# A minibinder at the surface of cofilin

The target is cofilin.

Target sequence: MEYVLLSRSGVAVADASLGAFNDLKLGKKYKFIIFKLNDSKTEIVVEETSTEQDYDAFLEKLPENDCKYAIYDFEYEIGNGEGKRSKIVFFTWSPDTAPIRAKMVYASSKDALRKALNGISTDIQGTDFSEVAYESVLETVSRGAGSH

Starting minibinder: QEPILFTDEEFQRMLRIFQKREREFRRFLEKIPGMSEEEVEEAASRIFGSFAEFLLKLYEENERRRARQ

The predicted pose of the binder on its target:
Amino acid sequence: MEYVLLSRSGVAVADASLGAFNDLKLGKKYKFIIFKLNDSKTEIVVEETSTEQDYDAFLEKLPENDCKYAIYDFEYEIGNGEGKRSKIVFFTWSPDTAPIRAKMVYASSKDALRKALNGISTDIQGTDFSEVAYESVLETVSRGAGSH
Amino acid sequence: QEPILFTDEEFQRMLRIFQKREREFRRFLEKIPGMSEEEVEEAASRIFGSFAEFLLKLYEENERRRARQ
Repeated sequence: MEYVLLSRSGVAVADASLGAFNDLKLGKKYKFIIFKLNDSKTEIVVEETSTEQDYDAFLEKLPENDCKYAIYDFEYEIGNGEGKRSKIVFFTWSPDTAPIRAKMVYASSKDALRKALNGISTDIQGTDFSEVAYESVLETVSRGAGSH
Repeated sequence: QEPILFTDEEFQRMLRIFQKREREFRRFLEKIPGMSEEEVEEAASRIFGSFAEFLLKLYEENERRRARQ
């Protein structure tokens, strides 16, 4: 197997990142996971996992001046169908005030992480907090491809 | 010595355009009947991931030039 398939930018996905995702997806162990690139920008690692249910606790993990990836187990009400559904939401956080190199490395490395994580139903690109606000995400997950 | 290709301000402006176009393209794909969420992500990720990699290489070349000034 050729190594070119691991990442276009040469970034690898850490085993702990895959493990944390599977704990969230299959084990329901976490509500959200924050990922980052390590200092050398060679590997996507877990920065934080959390069981905190308050969506604002998640938003507080998104810095105004740096990039992150995140996974959130997003719970919402089904229209007319009464009851709750959850979708696994992937975030690329890339605010305008983040360093230029960080924005590009995170944009080019996203594919490697997304290919490693199965079962994500919705992708959100956030460049400011209005794009990742609870109501904005709710609208997107309620309306996603094949929804309605 | 080769001169720098662009300033950080010029490159930042291009990044804002890139990010806006990616969102617009993704929204366009989401409206196509019969296209699954996986298909939308695969198409968007391939196109904009490849372009982001090109932009990163271009930025890194500019940084190599700046370091030689």

All structures and binding outcomes here are computed predictions, with no affinity measurements behind them.

## Position 53 and the nonpolar rim

The first variant changes E to A at position 53, in the binder's helix 2, where glutamate packs against the target's R8 and forms a salt bridge with it. The modelled interface improves, and this variant becomes the reference. Alanine only grazes the target's R8 and S108. Its helix-forming tendency and small size may outweigh the lost ion pair.

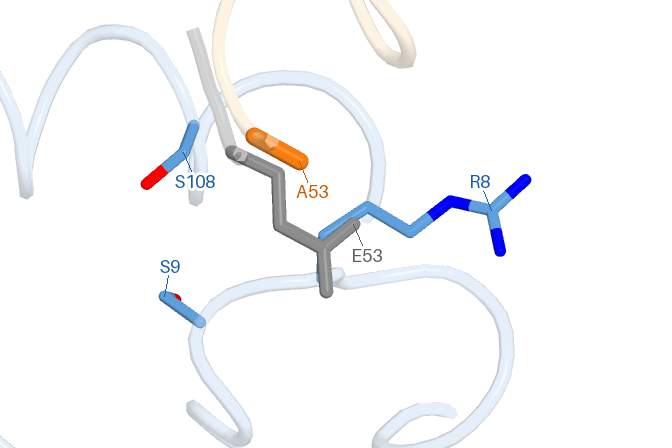
E to A at position 53 near the target's R8, S9 and S108, with the old side chain gray, the new one orange and target residues blue. Only one of the repeated predictions is pictured each time, with dashes for its possible hydrogen bonds; the description keeps to bonds found in a majority of the models.

The next variant combines F to Y at position 11, in helix 1, with A to S at position 53. The phenylalanine rests on the target's M104, while the alanine lies lightly against R8 and S108. Binding is predicted to weaken greatly. Tyrosine reaches the target's I100 and M104, and serine remains marginal, but the binder's Y59 loses M104. Either added hydroxyl could be costly to shield from water.

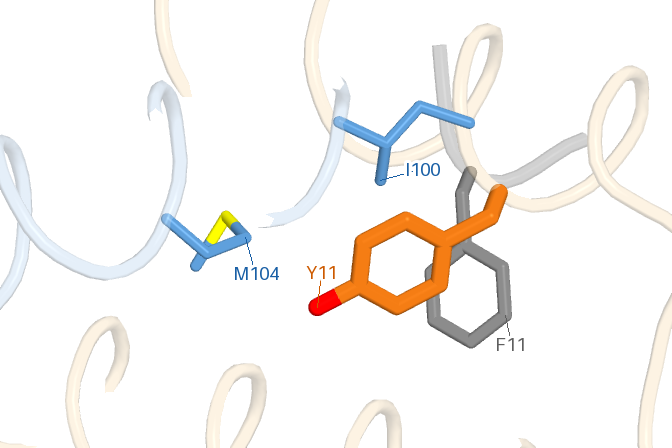
F to Y at position 11, with the target's I100 and M104.

## The polar flank of helix 1

R to L at position 27 replaces an arginine close to the target's similarly charged R143. The variant underperforms in silico. Leucine scarcely meets R143, and the binder's R23 stops packing on the target's Q125. Removing an apparent repulsion is not enough, perhaps because it leaves a nonpolar group in polar surroundings.

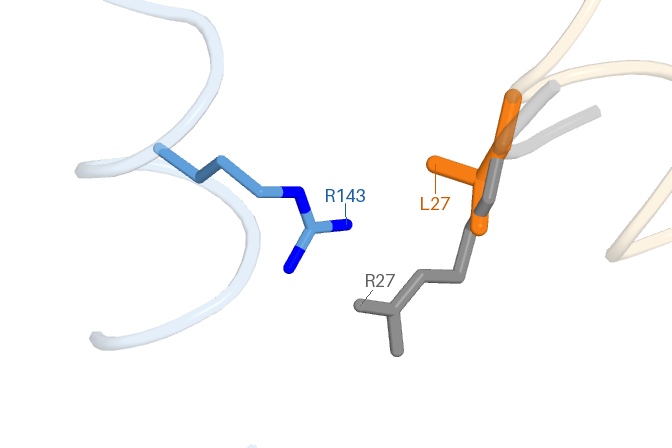
R to L at position 27, with the target's R143.

R to H at position 26 comes with G to D at position 49, in helix 2. The arginine forms a salt bridge with the target's D123, near K110 and R114; the glycine just brushes the target's R8. This pair is expected to be a much weaker binder. No reliable bound arrangement emerges, so neither a lost salt bridge nor a poorly accommodated aspartate can be singled out.

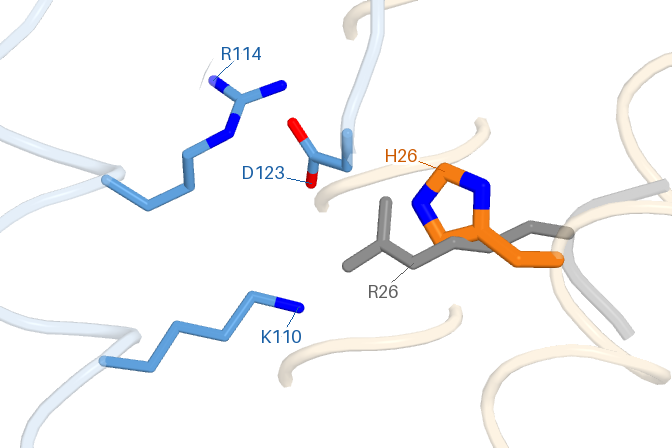
R to H at position 26, with the target's K110, R114 and D123.

Another variant pairs E to S at position 22 with L to V at position 56, in helix 2. The glutamate makes a salt bridge to the target's K110 and a hydrogen bond to Q125, and the leucine lies against the target's M104 and V105. The modelled interface deteriorates sharply, leaving the binder's placement uncertain. Serine lacks glutamate's reach and charge, a plausible cause that this pair cannot establish.

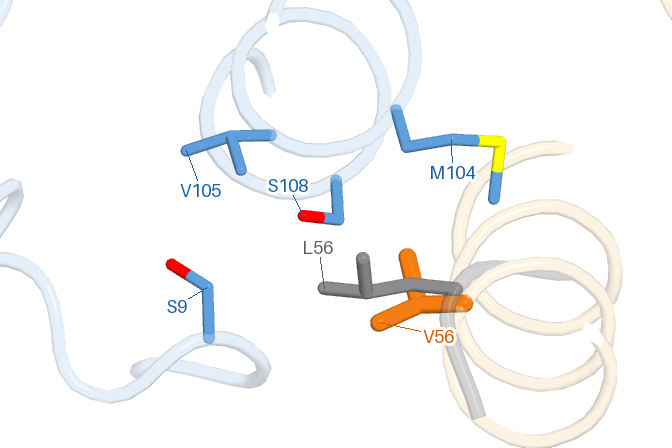
L to V at position 56, with the target's M104, V105 and S108.

## The hydrophobic patch around the target's M104

A to L at position 53 and L to V at position 55 alter residues with only faint contacts: alanine with the target's R8 and S108, leucine with its M104. Together they underperform by a wide margin in silico. The new leucine packs against the target's S7, R8 and S108, and valine against M104, while the binder's R26 loses its packing on the target's D123. Added bulk at 53 may shift the binder, though valine could also be responsible.

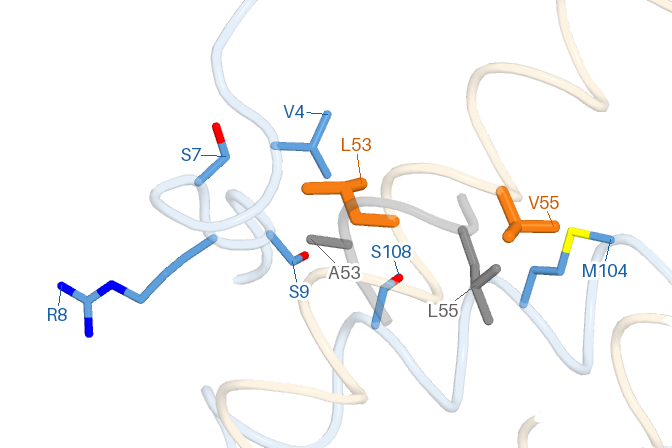
A to L at position 53 and L to V at position 55, with the target's S7, R8, M104 and S108.

L to M at position 15, in helix 1, accompanies Y to L at position 59, in helix 2. The original leucine contacts the target's K103 and M104, and the tyrosine covers its I100, R101 and M104. Predicted binding is far weaker, and the complex cannot be modelled with confidence. Losing the broad aromatic ring may matter, as may methionine's greater flexibility.

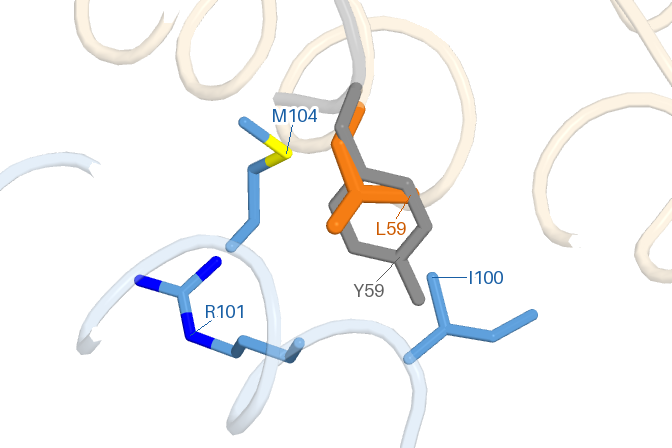
Y to L at position 59, with the target's I100, R101 and M104.

L to F at position 15 changes the same leucine against the target's K103 and M104, this time alongside F to R at position 25, which has no persistent target contact. The variant outperforms the reference in silico and replaces it. F15 spans the target's I100, K103, M104 and A107, while R25 also lacks a lasting contact. The binder's F48 gains packing on A107 and its E41 on D123, although its D8, F11 and R23 lose some packing. Fuller coverage by the ring is a likely explanation, but an indirect contribution from R25 remains possible.

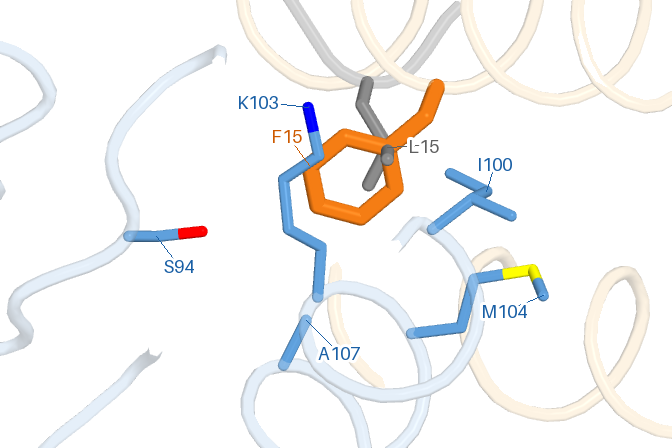
L to F at position 15, with the target's I100, K103, M104 and A107.

L to F at position 55 enlarges another side chain resting on the target's M104. The result is expected to be a weaker binder. Phenylalanine finds no partner beyond M104, and the binder's S50 loses its hydrogen bond to the target's R8, though its E41 gains a salt bridge to R114. The ring may add bulk without covering useful surface.

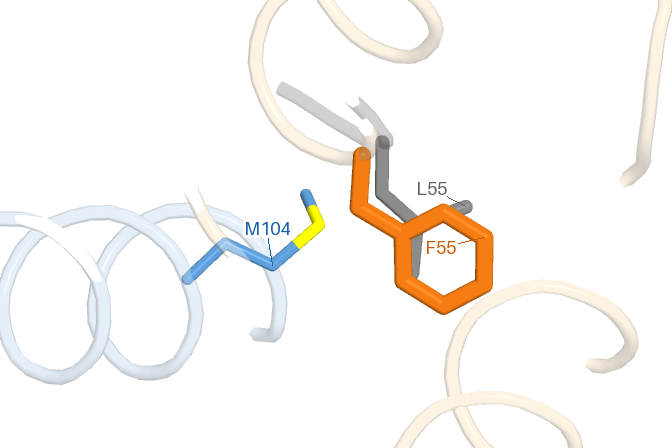
L to F at position 55, with the target's M104.

## The charged edges

R to E at position 46 reverses a positive charge in helix 2 near the target's R8. Predicted binding is essentially unchanged. Glutamate only skims R8 and forms no salt bridge, suggesting that opposite charges gain little here without a close pairing.

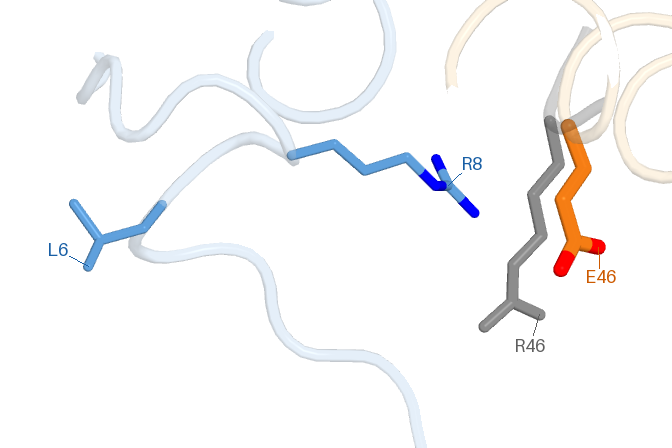
R to E at position 46, with the target's L6 and R8.

R to E at position 23 replaces an arginine that hydrogen-bonds to the backbone of the target's Q125 and forms a salt bridge with E131. The variant performs about as well as the reference in silico. Glutamate keeps no regular target contact, and the binder's S50 loses its bond to the target's R8. Competition from water may make these polar interactions worth little overall.

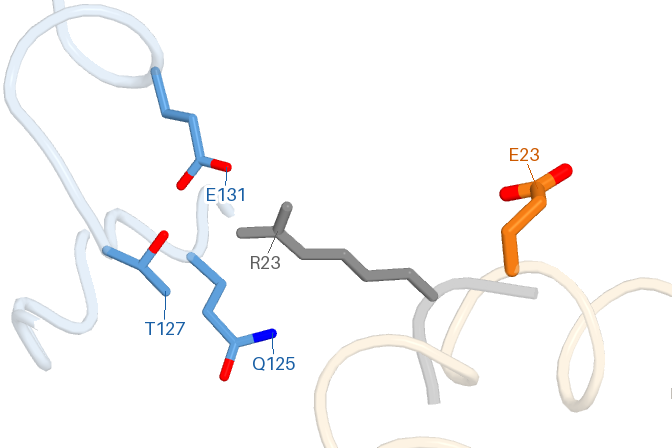
R to E at position 23, with the target's Q125, T127 and E131.

F to M at position 11 is combined with R to E at position 46. In the reference, F11 now only brushes the target's I100 and M104, and R46 sits near its R8. The modelled interface holds level. Methionine grazes I100 and glutamate grazes R8, while the binder's E30 and E37 gain salt bridges to the target's R143 and R114, respectively. Since the change at 46 is neutral alone, methionine appears tolerable at 11. The reference is retained.

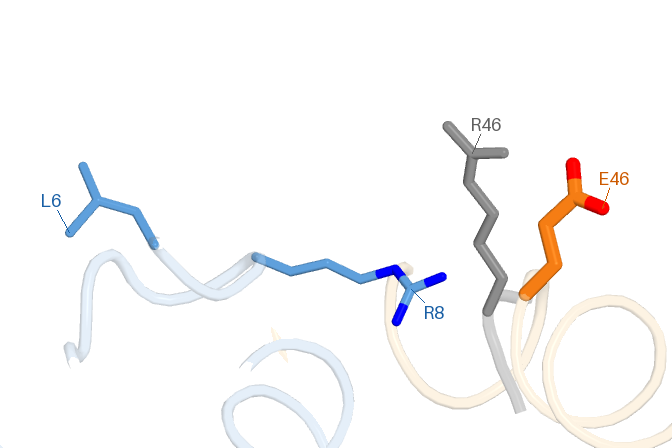
R to E at position 46, with the target's L6 and R8.

## The middle of helix 2

A to Q at position 52 lengthens a side chain nestled against the target's M104, A107 and S108. This substitution is predicted to weaken binding severely. Glutamine hydrogen-bonds to the backbone of A107 but gives up alanine's packing, and the binder's F48, E41 and S50 lose contacts too. The site probably has room for only a small residue, and new hydrogen bonds do not compensate.

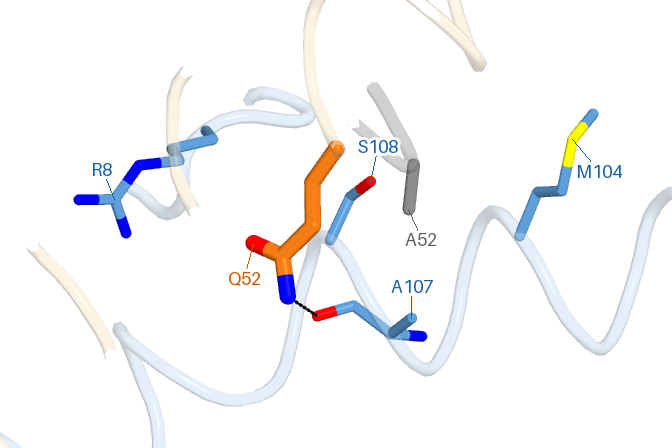
A to Q at position 52, with the target's M104, A107 and S108.

R to K at position 46 joins G to H at position 49. The arginine lies near the target's R8, and the glycine lightly meets its R8, A107 and S108. Performance in silico stays much the same, and neither substitution is kept. Lysine makes no sustained contact, while histidine retains the light contacts and also skims the target's D111. Position 49 evidently can hold a larger residue in this setting.

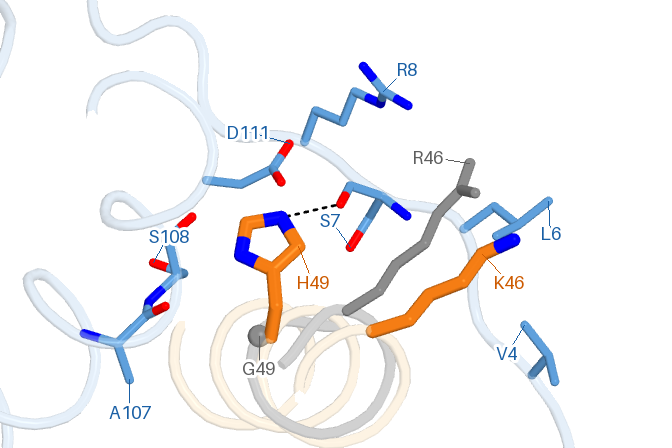
R to K at position 46 and G to H at position 49, with the target's R8, A107, S108 and D111.

G to H at position 49, again beside the target's R8, A107 and S108, is next paired with S to K at position 45, where serine grazes the target's K110. The modelled interface deteriorates markedly. Histidine packs on the target's D111, lysine approaches its positive R114, and the binder's E41 loses its salt bridge to K110. Histidine's earlier tolerance points toward repulsion from K45, although lysine is not tested alone.

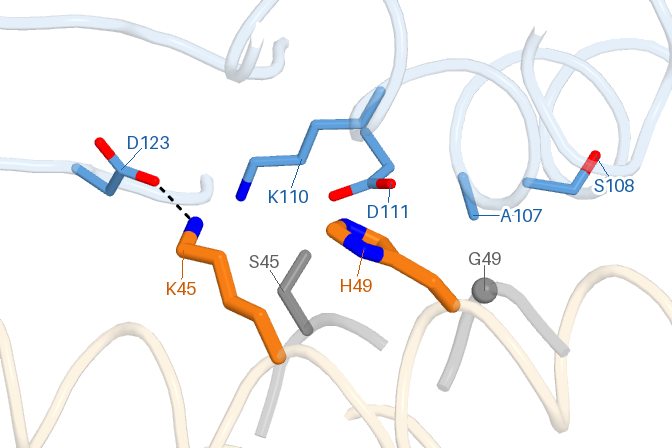
S to K at position 45 and G to H at position 49, with the target's K110 and D111.

## Helix 2 opposite the target's R101 and V105

L to V at position 56 and E to D at position 60 shorten a leucine packed on the target's M104 and V105 and a glutamate paired with its R101. The variant is expected to be a stronger binder and becomes the reference. Both shorter residues preserve those interactions. The binder's E42 gains a salt bridge to the target's R8 and its R23 a hydrogen bond to Q125, while its S50 loses the bond to R8. The helix may seat more closely, but neither substitution can be credited alone. Valine's presence here also suggests that serine at 22 drives the earlier loss, though the backgrounds differ.

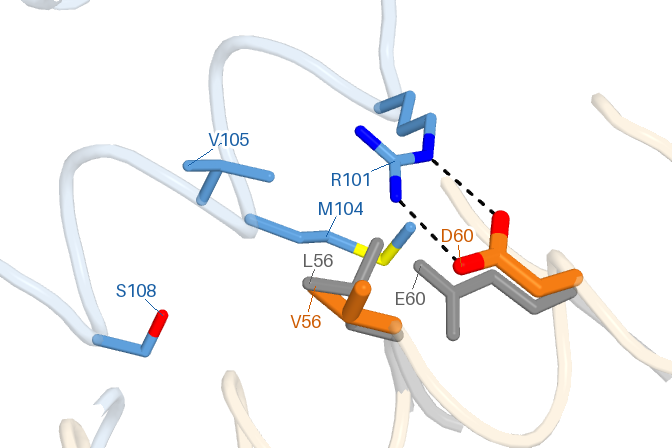
L to V at position 56 and E to D at position 60, with the target's R101, M104 and V105.

## What cofilin favors in a binder

This last reference is the best design overall and far outperforms the starting minibinder in silico, with a confidently modelled interface. It carries F15, R25, A53, V56 and D60.

Final sequence: QEPILFTDEEFQRMFRIFQKRERERRRFLEKIPGMSEEEVEEAASRIFGSFAAFLVKLYDENERRRARQ

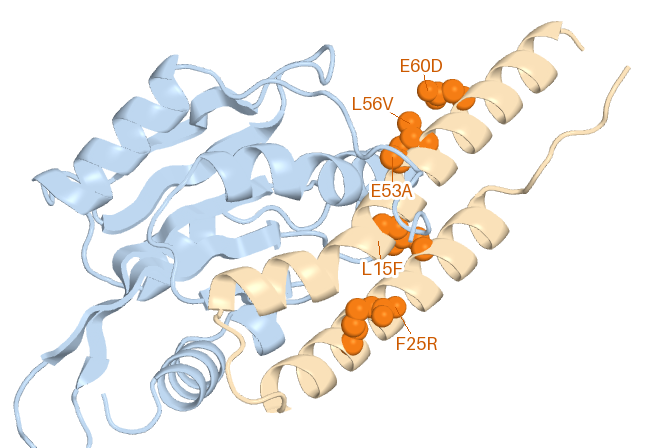
The final complex, with the target pale blue, the binder pale orange and side chains that differ from the start as orange spheres.

The predictions favor nonpolar coverage of the target helix bearing I100, M104, V105 and A107. In the binder, this comes from aromatic residues at 15, 48 and 59, aliphatic ones at 55 and 56, and phenylalanine or methionine at 11. Alanine suits 52 and 53, beside the target's S108.

Around this patch, the preferred design places acidic residues at 60, 41 and 42, opposite the target's R101, K110 and R8, respectively, and keeps E22 against the target's Q125. Binder positions 23 and 46 tolerate charge reversal.

The predictions argue against a long polar side chain at 52, a ring at 55 and leucine at 27. Less certainly, because the evidence comes from paired substitutions, they discourage bulk at 53, hydroxyls at 11 or 53, positive charge at 45, and replacing the binder's E22, R26 or Y59.